Interviewer: The target is a DUF7662 domain-containing protein from Hyphomicrobiales: MEAIMSKYDPLRHHLNRLKVKRWRASFDDVERILGTRLPASAYKYPAWWANEKTPTSHVQKLAWTPIGWRTEELDLAGKQVTFAKHR

The starting design is a 65-residue minibinder: SADEYSEEERRYVRRLVKNPHFRKMVRDVMETGKAEAEDEYEEYLIEMIKKPNFQALLKEIMAEQ

In silico complex, binder last:
């Protein structure tokens, strides 16, 4: 049965299946997992990748923060980010 | 007015106010009442910038800088 998925659910599923606690991902790797390009804001704002609760609806972090993962060591110029499991 | 924002939310906004794209967006909204958005995230930012409580927070944080 096909579930209704949010845009970022494939990233959440990928993180849940990892056997390691740290993953240095390129933005291209993330896009391949998502099956679509990241929005322009992912390339423009370090804050787009932030783990903090925000006053707006930012759905992308719901892929990683609720399952105990966080983003670290963001490199916008190098188009890479680390996902790390914190529990 | 600005009191409704948590310290976590304030840290997020402090990060945003350093970004030149965000600064331009704030300027455009303050001067003309509108700004162009490239995606859903920027649409949310523009709507946040229009809120009086958020504008109070921006003024408070910019005075800290």
């Amino acid at each position: 049965m096909e579930a209704i998925m949010s845009k970022y659910d494939p990233l959440r599923h990928h993180l849940n299946r990892l056997k390691v606690k740290r993953w240095r991902a390129s933005f291209d790797d993330v896009e391949r997992i998502l099956g679509t390009r990241l929005p322009a804001s992912a390339y423009k704002y370090p804050a787009w990748w932030a783990n903090e609760k925000t006053p707006t609806s930012h759905v992308q972090k719901l892929a990683w923060t609720p399952i105990g993962w966080r983003t670290e060591e963001l490199d916008l110029a190098g188009k890479q980010v680390t996902f790390a499991k914190h529990r | 007015s600005a009191d409704e924002y948590s310290e976590e939310e304030r840290r997020y906004v402090r990060r945003l106010v350093k970004n030149p794209h965000f600064r331009k967006m704030v300027r455009d909204v303050m001067e003309t009442g509108k700004a162009e958005a490239e995606d859903e995230y920027e649409e949310y930012l523009i709507e946040m910038i229009k809120k009086p409580n958020f504008q109070a927070l921006l003024k408070e944080i910019m005075a800290e800088q």

How does it sit?

Designer: The binder's first helix lies along target Ala47 and the loop around Pro55. Binder Glu38, Asp39, Tyr41 and Glu42 meet the helical stretch from target Ala40 to Trp48. Every structure and effect described here is computed, not measured.

Interviewer: Binder Tyr41 rests against target Ser41, Tyr45, Trp48 and His58. Does Tyr41 to Phe hurt binding?

Designer: No, predicted binding is essentially unchanged. Phe keeps those contacts and adds target Ala47, so the hydroxyl seems dispensable. Only improvements carry forward, so Tyr stays.

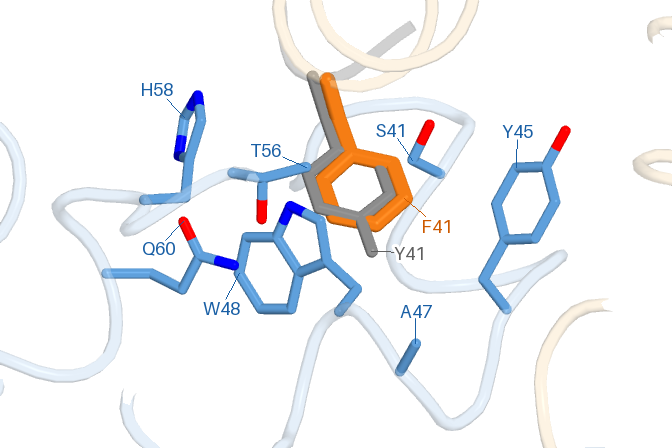
Tyr41 to Phe, with the old side chain gray, the new orange, and target residues including Tyr45, Trp48 and His58 blue. Dashes in these pictures mark polar contacts in a single prediction; the description keeps to bonds found in a majority of the models.

Interviewer: Binder Arg15 pairs with target Glu52, Phe22 grazes target Tyr45, and Asp39 hydrogen-bonds to target Ala40 and Ser41. What is your estimate for Arg15 to Gln, Phe22 to Lys and Asp39 to Glu?

Designer: Binding weakens greatly, by this prediction, and no reliable pose emerges. A lost salt bridge or an overlong acid at 39 could contribute.

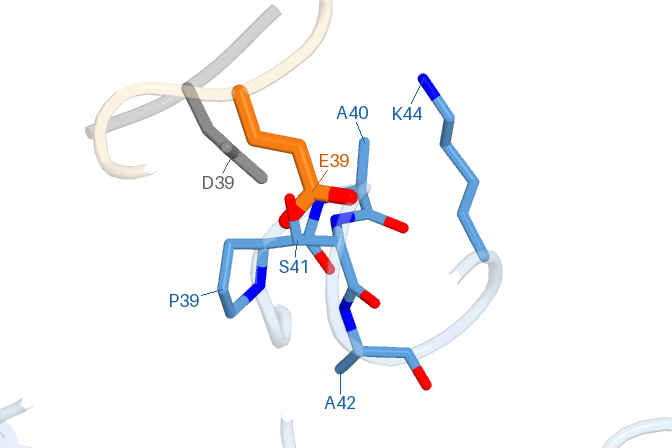
Asp39 to Glu, overlaid on the earlier pose near target Ala40 and Ser41.

Interviewer: Binder Asn19 hydrogen-bonds to target Lys44's backbone, while Asp39 and Tyr41 both touch target Ser41. Choose a label for Asn19 to Gly, Asp39 to Leu and Tyr41 to Thr: beneficial, detrimental or neutral.

Designer: Strongly detrimental in the prediction, with the binder's placement uncertain. Gly and Leu lack side-chain hydrogen bonds and Thr lacks a ring, so several anchors probably go together.

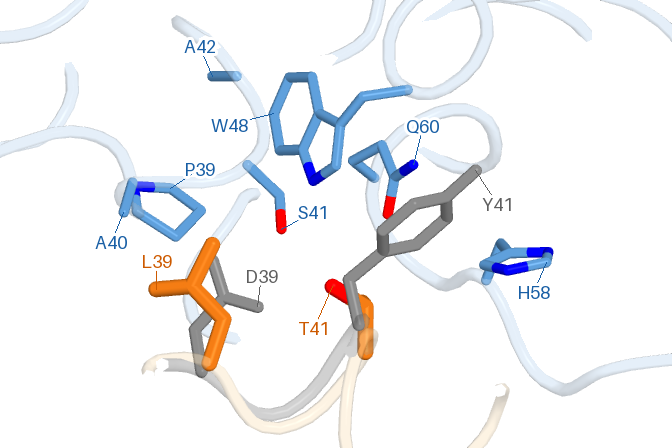
Tyr41 to Thr and Asp39 to Leu, overlaid on the earlier pose near target Ser41 and Trp48.

Interviewer: Binder Asp39 holds target Ala40 and Ser41, and Glu42 bonds with target Lys44 and Tyr45. Does Asp39 to Asn with Glu42 to Asp outperform the start?

Designer: No, it is predicted to fall far short, without a dependable pose. Both edits are conservative, suggesting that charge, reach or both matter here.

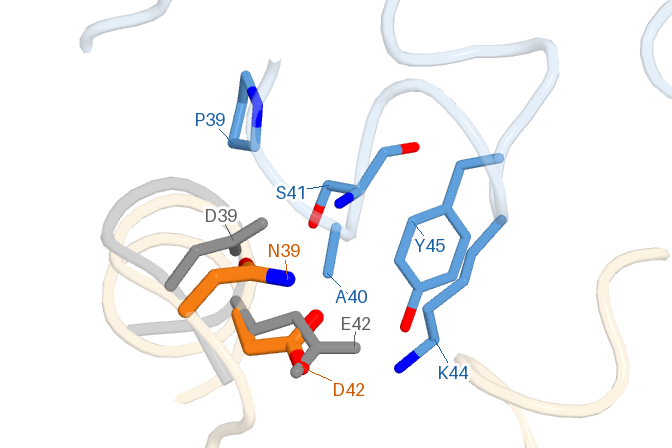
Asp39 to Asn and Glu42 to Asp, overlaid on the earlier pose near target Ser41, Lys44 and Tyr45.

Interviewer: Binder Glu8 hydrogen-bonds to target Lys53's backbone, Phe22 brushes target Tyr45, and Glu42 pairs with target Lys44. Is binding lower or higher after Glu8 to Leu, Phe22 to His and Glu42 to Asn?

Designer: Much lower, as modelled. The complex is too uncertain to read contacts from, but removing both acids plausibly costs their polar bonds.

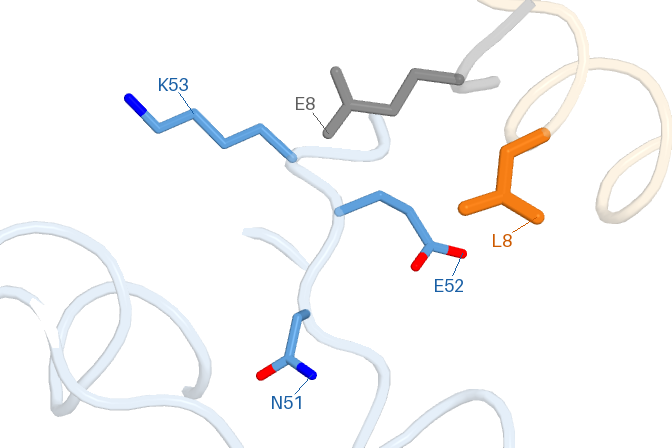
Glu8 to Leu, with target Asn51, Glu52 and Lys53.

Interviewer: Binder His21 lies against target Lys44 and Tyr45. Does His21 to Phe hurt binding?

Designer: No, it is predicted to help, and it carries forward. Phe keeps the same partners, although binder Tyr41 loses touch with target His58. A nonpolar ring probably better suits the target's tyrosine ring and the lysine's hydrocarbon stem.

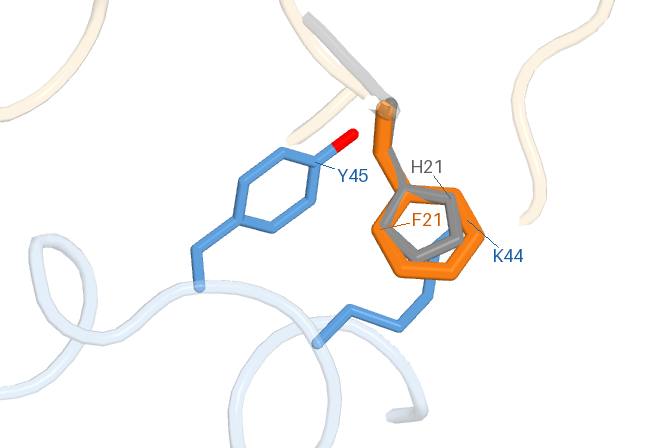
His21 to Phe, with target Lys44 and Tyr45.

Interviewer: With binder Phe21 on that patch and Asp39 on target Ala40 and Ser41, would Phe21 to Ile plus Asp39 to Ala strengthen, weaken or preserve binding?

Designer: Weaken it sharply, by this computed estimate, leaving no trustworthy arrangement. Losing the flat ring, the hydrogen bonds or both could explain it.

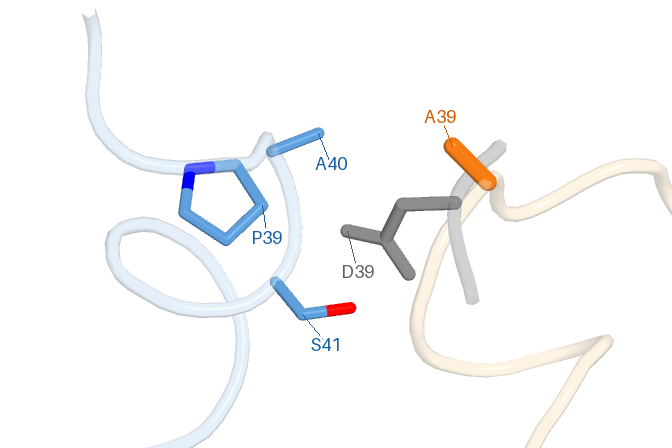
Asp39 to Ala, overlaid on the earlier pose near target Pro39, Ala40 and Ser41.

Interviewer: How would you label Arg15 to Leu with Asp39 to Pro, replacing the partners of target Glu52 and Ser41?

Designer: Highly detrimental, as predicted. Leu15 touches target Pro46 instead, Pro39 makes no lasting contact, and binder Glu8 approaches target Glu52. Lost polar bonds and repulsion between those acids are likely causes.

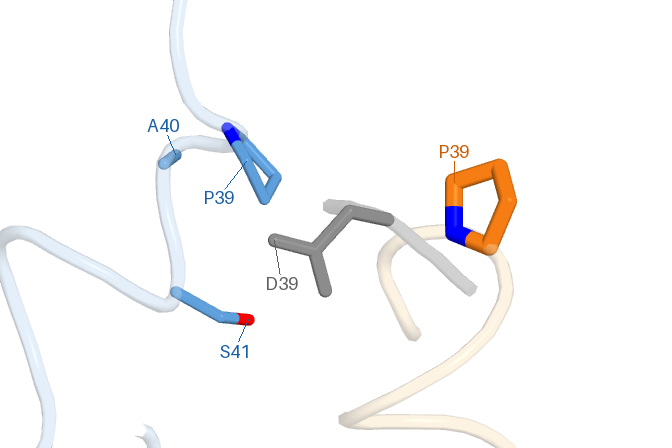
Asp39 to Pro, with target Pro39, Ala40 and Ser41.

Interviewer: Binder Leu45 touches target Tyr45, while Ile46 and Met62 have no consistent target partner. Does Leu45 to Tyr, Ile46 to Val and Met62 to Phe outperform the best design so far?

Designer: Yes, it is predicted to, and all three edits stay. The binder's new Tyr45 reaches target Thr56 and His58, and binder Tyr12 gains a hydrogen bond to target Ala47's backbone. Val46 and Phe62 stay off the interface, so the new ring is a plausible contributor, though its effect isn't isolated.

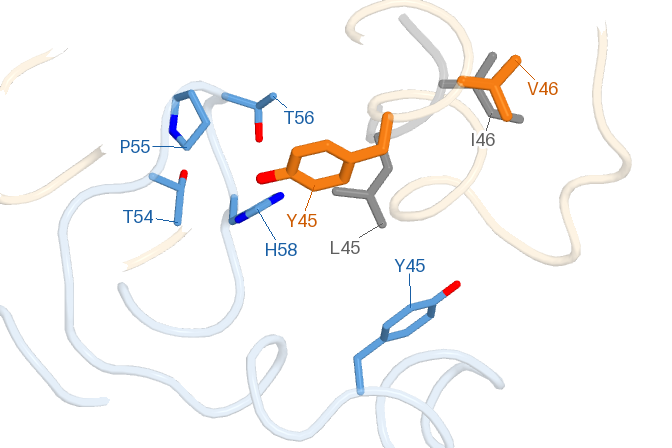
Leu45 to Tyr and Ile46 to Val, with target Tyr45, Thr56 and His58.

Interviewer: Binder Met25 skims target Tyr45, and Tyr44 leans on target Thr56. Is binding lower or higher after Met25 to Tyr and Tyr44 to Lys?

Designer: Far lower, as computed. Tyr25 only grazes the target, and binder Lys44 still meets target Thr56, but binder Glu8 lets go of target Glu52 and Lys53. That suggests a disturbance spreading to the first helix.

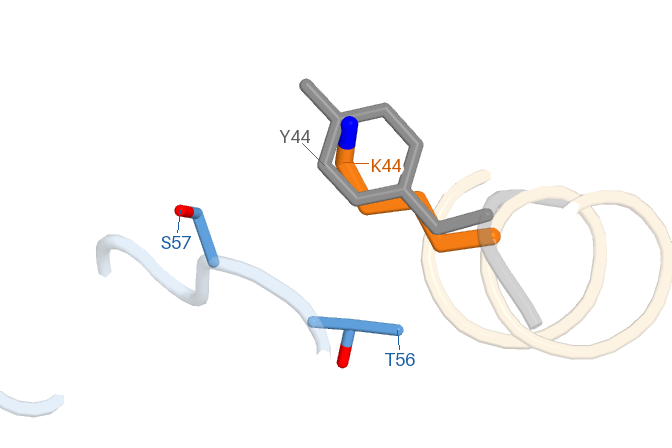
Tyr44 to Lys, with target Thr56 and Ser57.

Interviewer: Binder Glu42 engages target Lys44 and Tyr45, and Tyr44 touches target Thr56. Do Glu42 to Ala and Tyr44 to Phe hurt?

Designer: Yes, predicted binding suffers greatly. Phe44 spreads over target Pro55, Thr56 and His58, but Ala42 merely brushes target Ser41, and binder Glu8 disengages again. The extra packing apparently cannot replace the missing polar bonds.

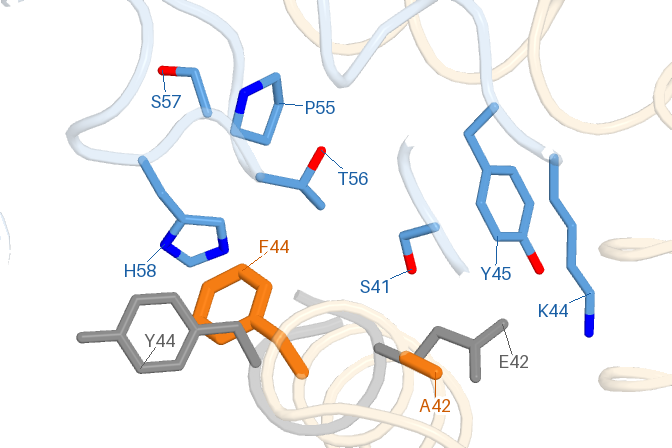
Tyr44 to Phe and Glu42 to Ala, with target Lys44, Tyr45 and Thr56.

Interviewer: Binder Glu9 lines target Lys53 through Pro55, Phe21 covers target Lys44 and Tyr45, and Glu38 salt-bridges that lysine. Your estimate for Glu9 to Gln, Phe21 to Leu and Glu38 to Arg?

Designer: Much weaker predicted binding, with no convincing placement. Arg38 may repel the target's lysine, though the other edits could matter too.

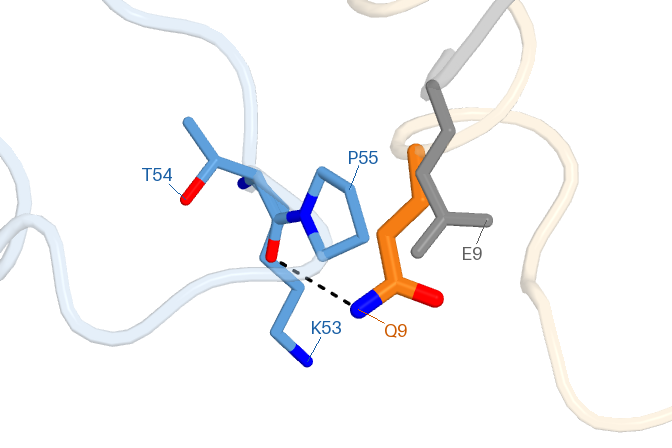
Glu9 to Gln, with target Lys53, Thr54 and Pro55.

Interviewer: Binder Glu9 lines that same loop, and Glu42 bonds with target Lys44 and Tyr45. Which label fits Glu9 to Ile with Glu42 to Asp?

Designer: Detrimental, by a wide predicted margin. Asp42 keeps both bonds but loses its packing against target Tyr45, while Ile9 and binder Glu8 lose the loop. Keeping the salt bridge seems insufficient.

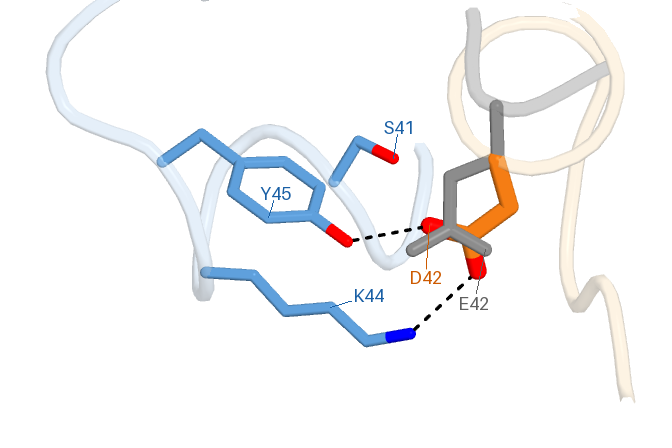
Glu42 to Asp, with target Ser41, Lys44 and Tyr45.

Interviewer: Binder Leu16 now touches target Tyr45, and Tyr41 nestles among target Tyr45, Trp48 and His58. Does a mutant with Leu16 to Gln and Tyr41 to Asp beat the best design so far?

Designer: No, it is predicted to do far worse. Gln16 scarcely reaches target Tyr45, Asp41 keeps only target Ser41, and binder Glu8 detaches. Polar side chains probably suit this aromatic surface poorly.

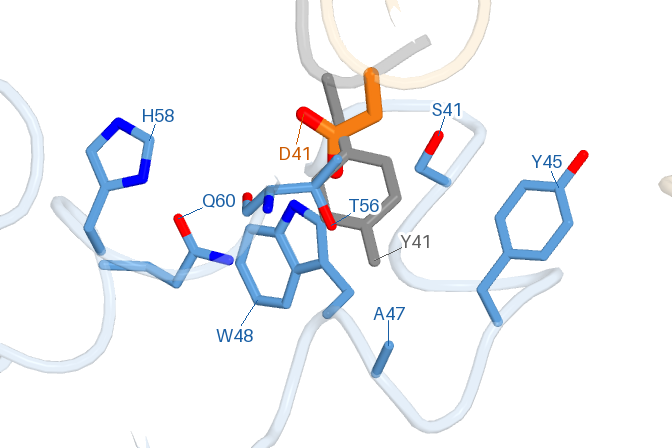
Tyr41 to Asp, with target Ser41, Tyr45, Trp48 and His58.

Interviewer: Binder Pro20 and Ile61 have no persistent target contacts. Is binding lower or higher after Pro20 to Lys and Ile61 to Leu?

Designer: Higher, as predicted, and both are kept. Neither new residue engages the target. Binder Arg15 gains target Ala47, and binder Tyr12 loses target Pro55, but these contacts don't explain the improvement.

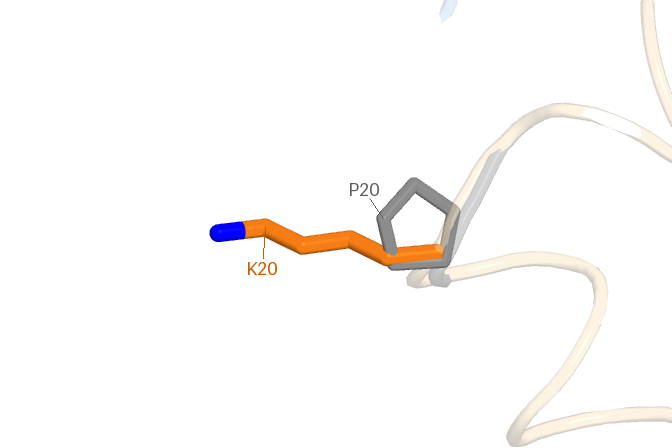
Pro20 to Lys, with no target residue near enough to draw.

Interviewer: Binder Val13 touches target Pro55, while Glu38 and Glu42 both pair with target Lys44. Do Val13 to Ala, Glu38 to Lys and Glu42 to Trp hurt?

Designer: Yes, modelled binding drops steeply, and the pose becomes unreliable. Offering that lysine a like charge and a bulky ring in place of two acids probably contributes.

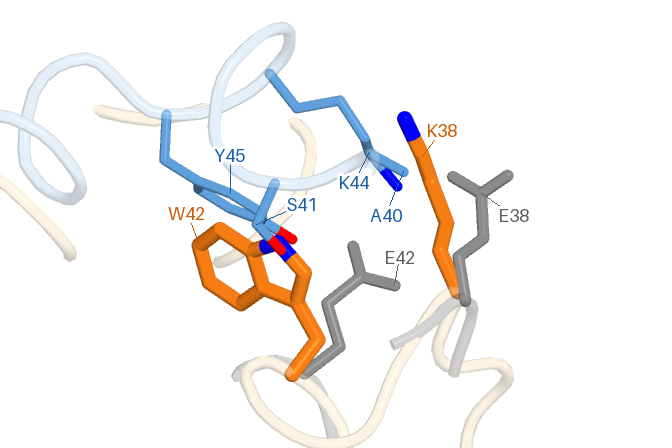
Glu42 to Trp and Glu38 to Lys, overlaid on the earlier pose near target Lys44 and Tyr45.

Interviewer: Which design is best overall?

Designer: The one combining His21 to Phe, Leu45 to Tyr, Ile46 to Val, Met62 to Phe, Pro20 to Lys and Ile61 to Leu. It has a confidently modelled interface and is predicted to bind far better than the start: SADEYSEEERRYVRRLVKNKFFRKMVRDVMETGKAEAEDEYEEYYVEMIKKPNFQALLKELFAEQ

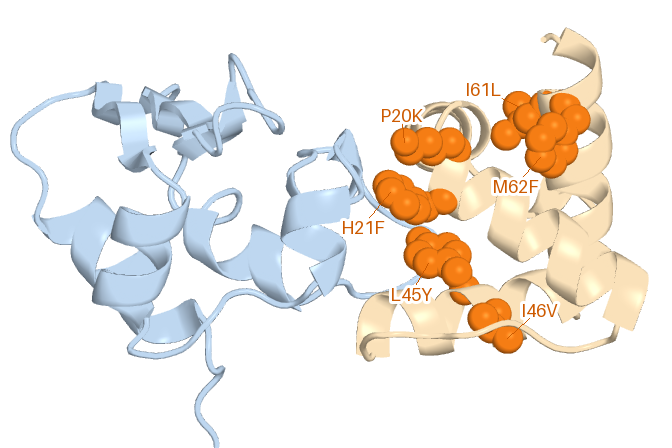
The final complex, with the target pale blue, the binder pale orange and changed side chains as orange spheres.

Interviewer: What does this target want from a binder?

Designer: The predictions favor Asp at binder position 39, hydrogen-bonding to target Ala40 and Ser41, and Glu at 38 and 42, pairing with target Lys44. They favor aromatic rings alongside: Phe at 21 against target Lys44 and Tyr45, Tyr or Phe at 41 by target Trp48, and probably Tyr at 45 by target His58. Binder Glu8, Glu9, Tyr12 and Arg15 hold the target loop around Glu52.

They disfavor replacing Asp39, shortening Glu42, putting a positive charge at 38 or a small polar residue at 41, and loosening the first helix's hold. Each warning comes from combined edits, so the cost of any single change remains an inference.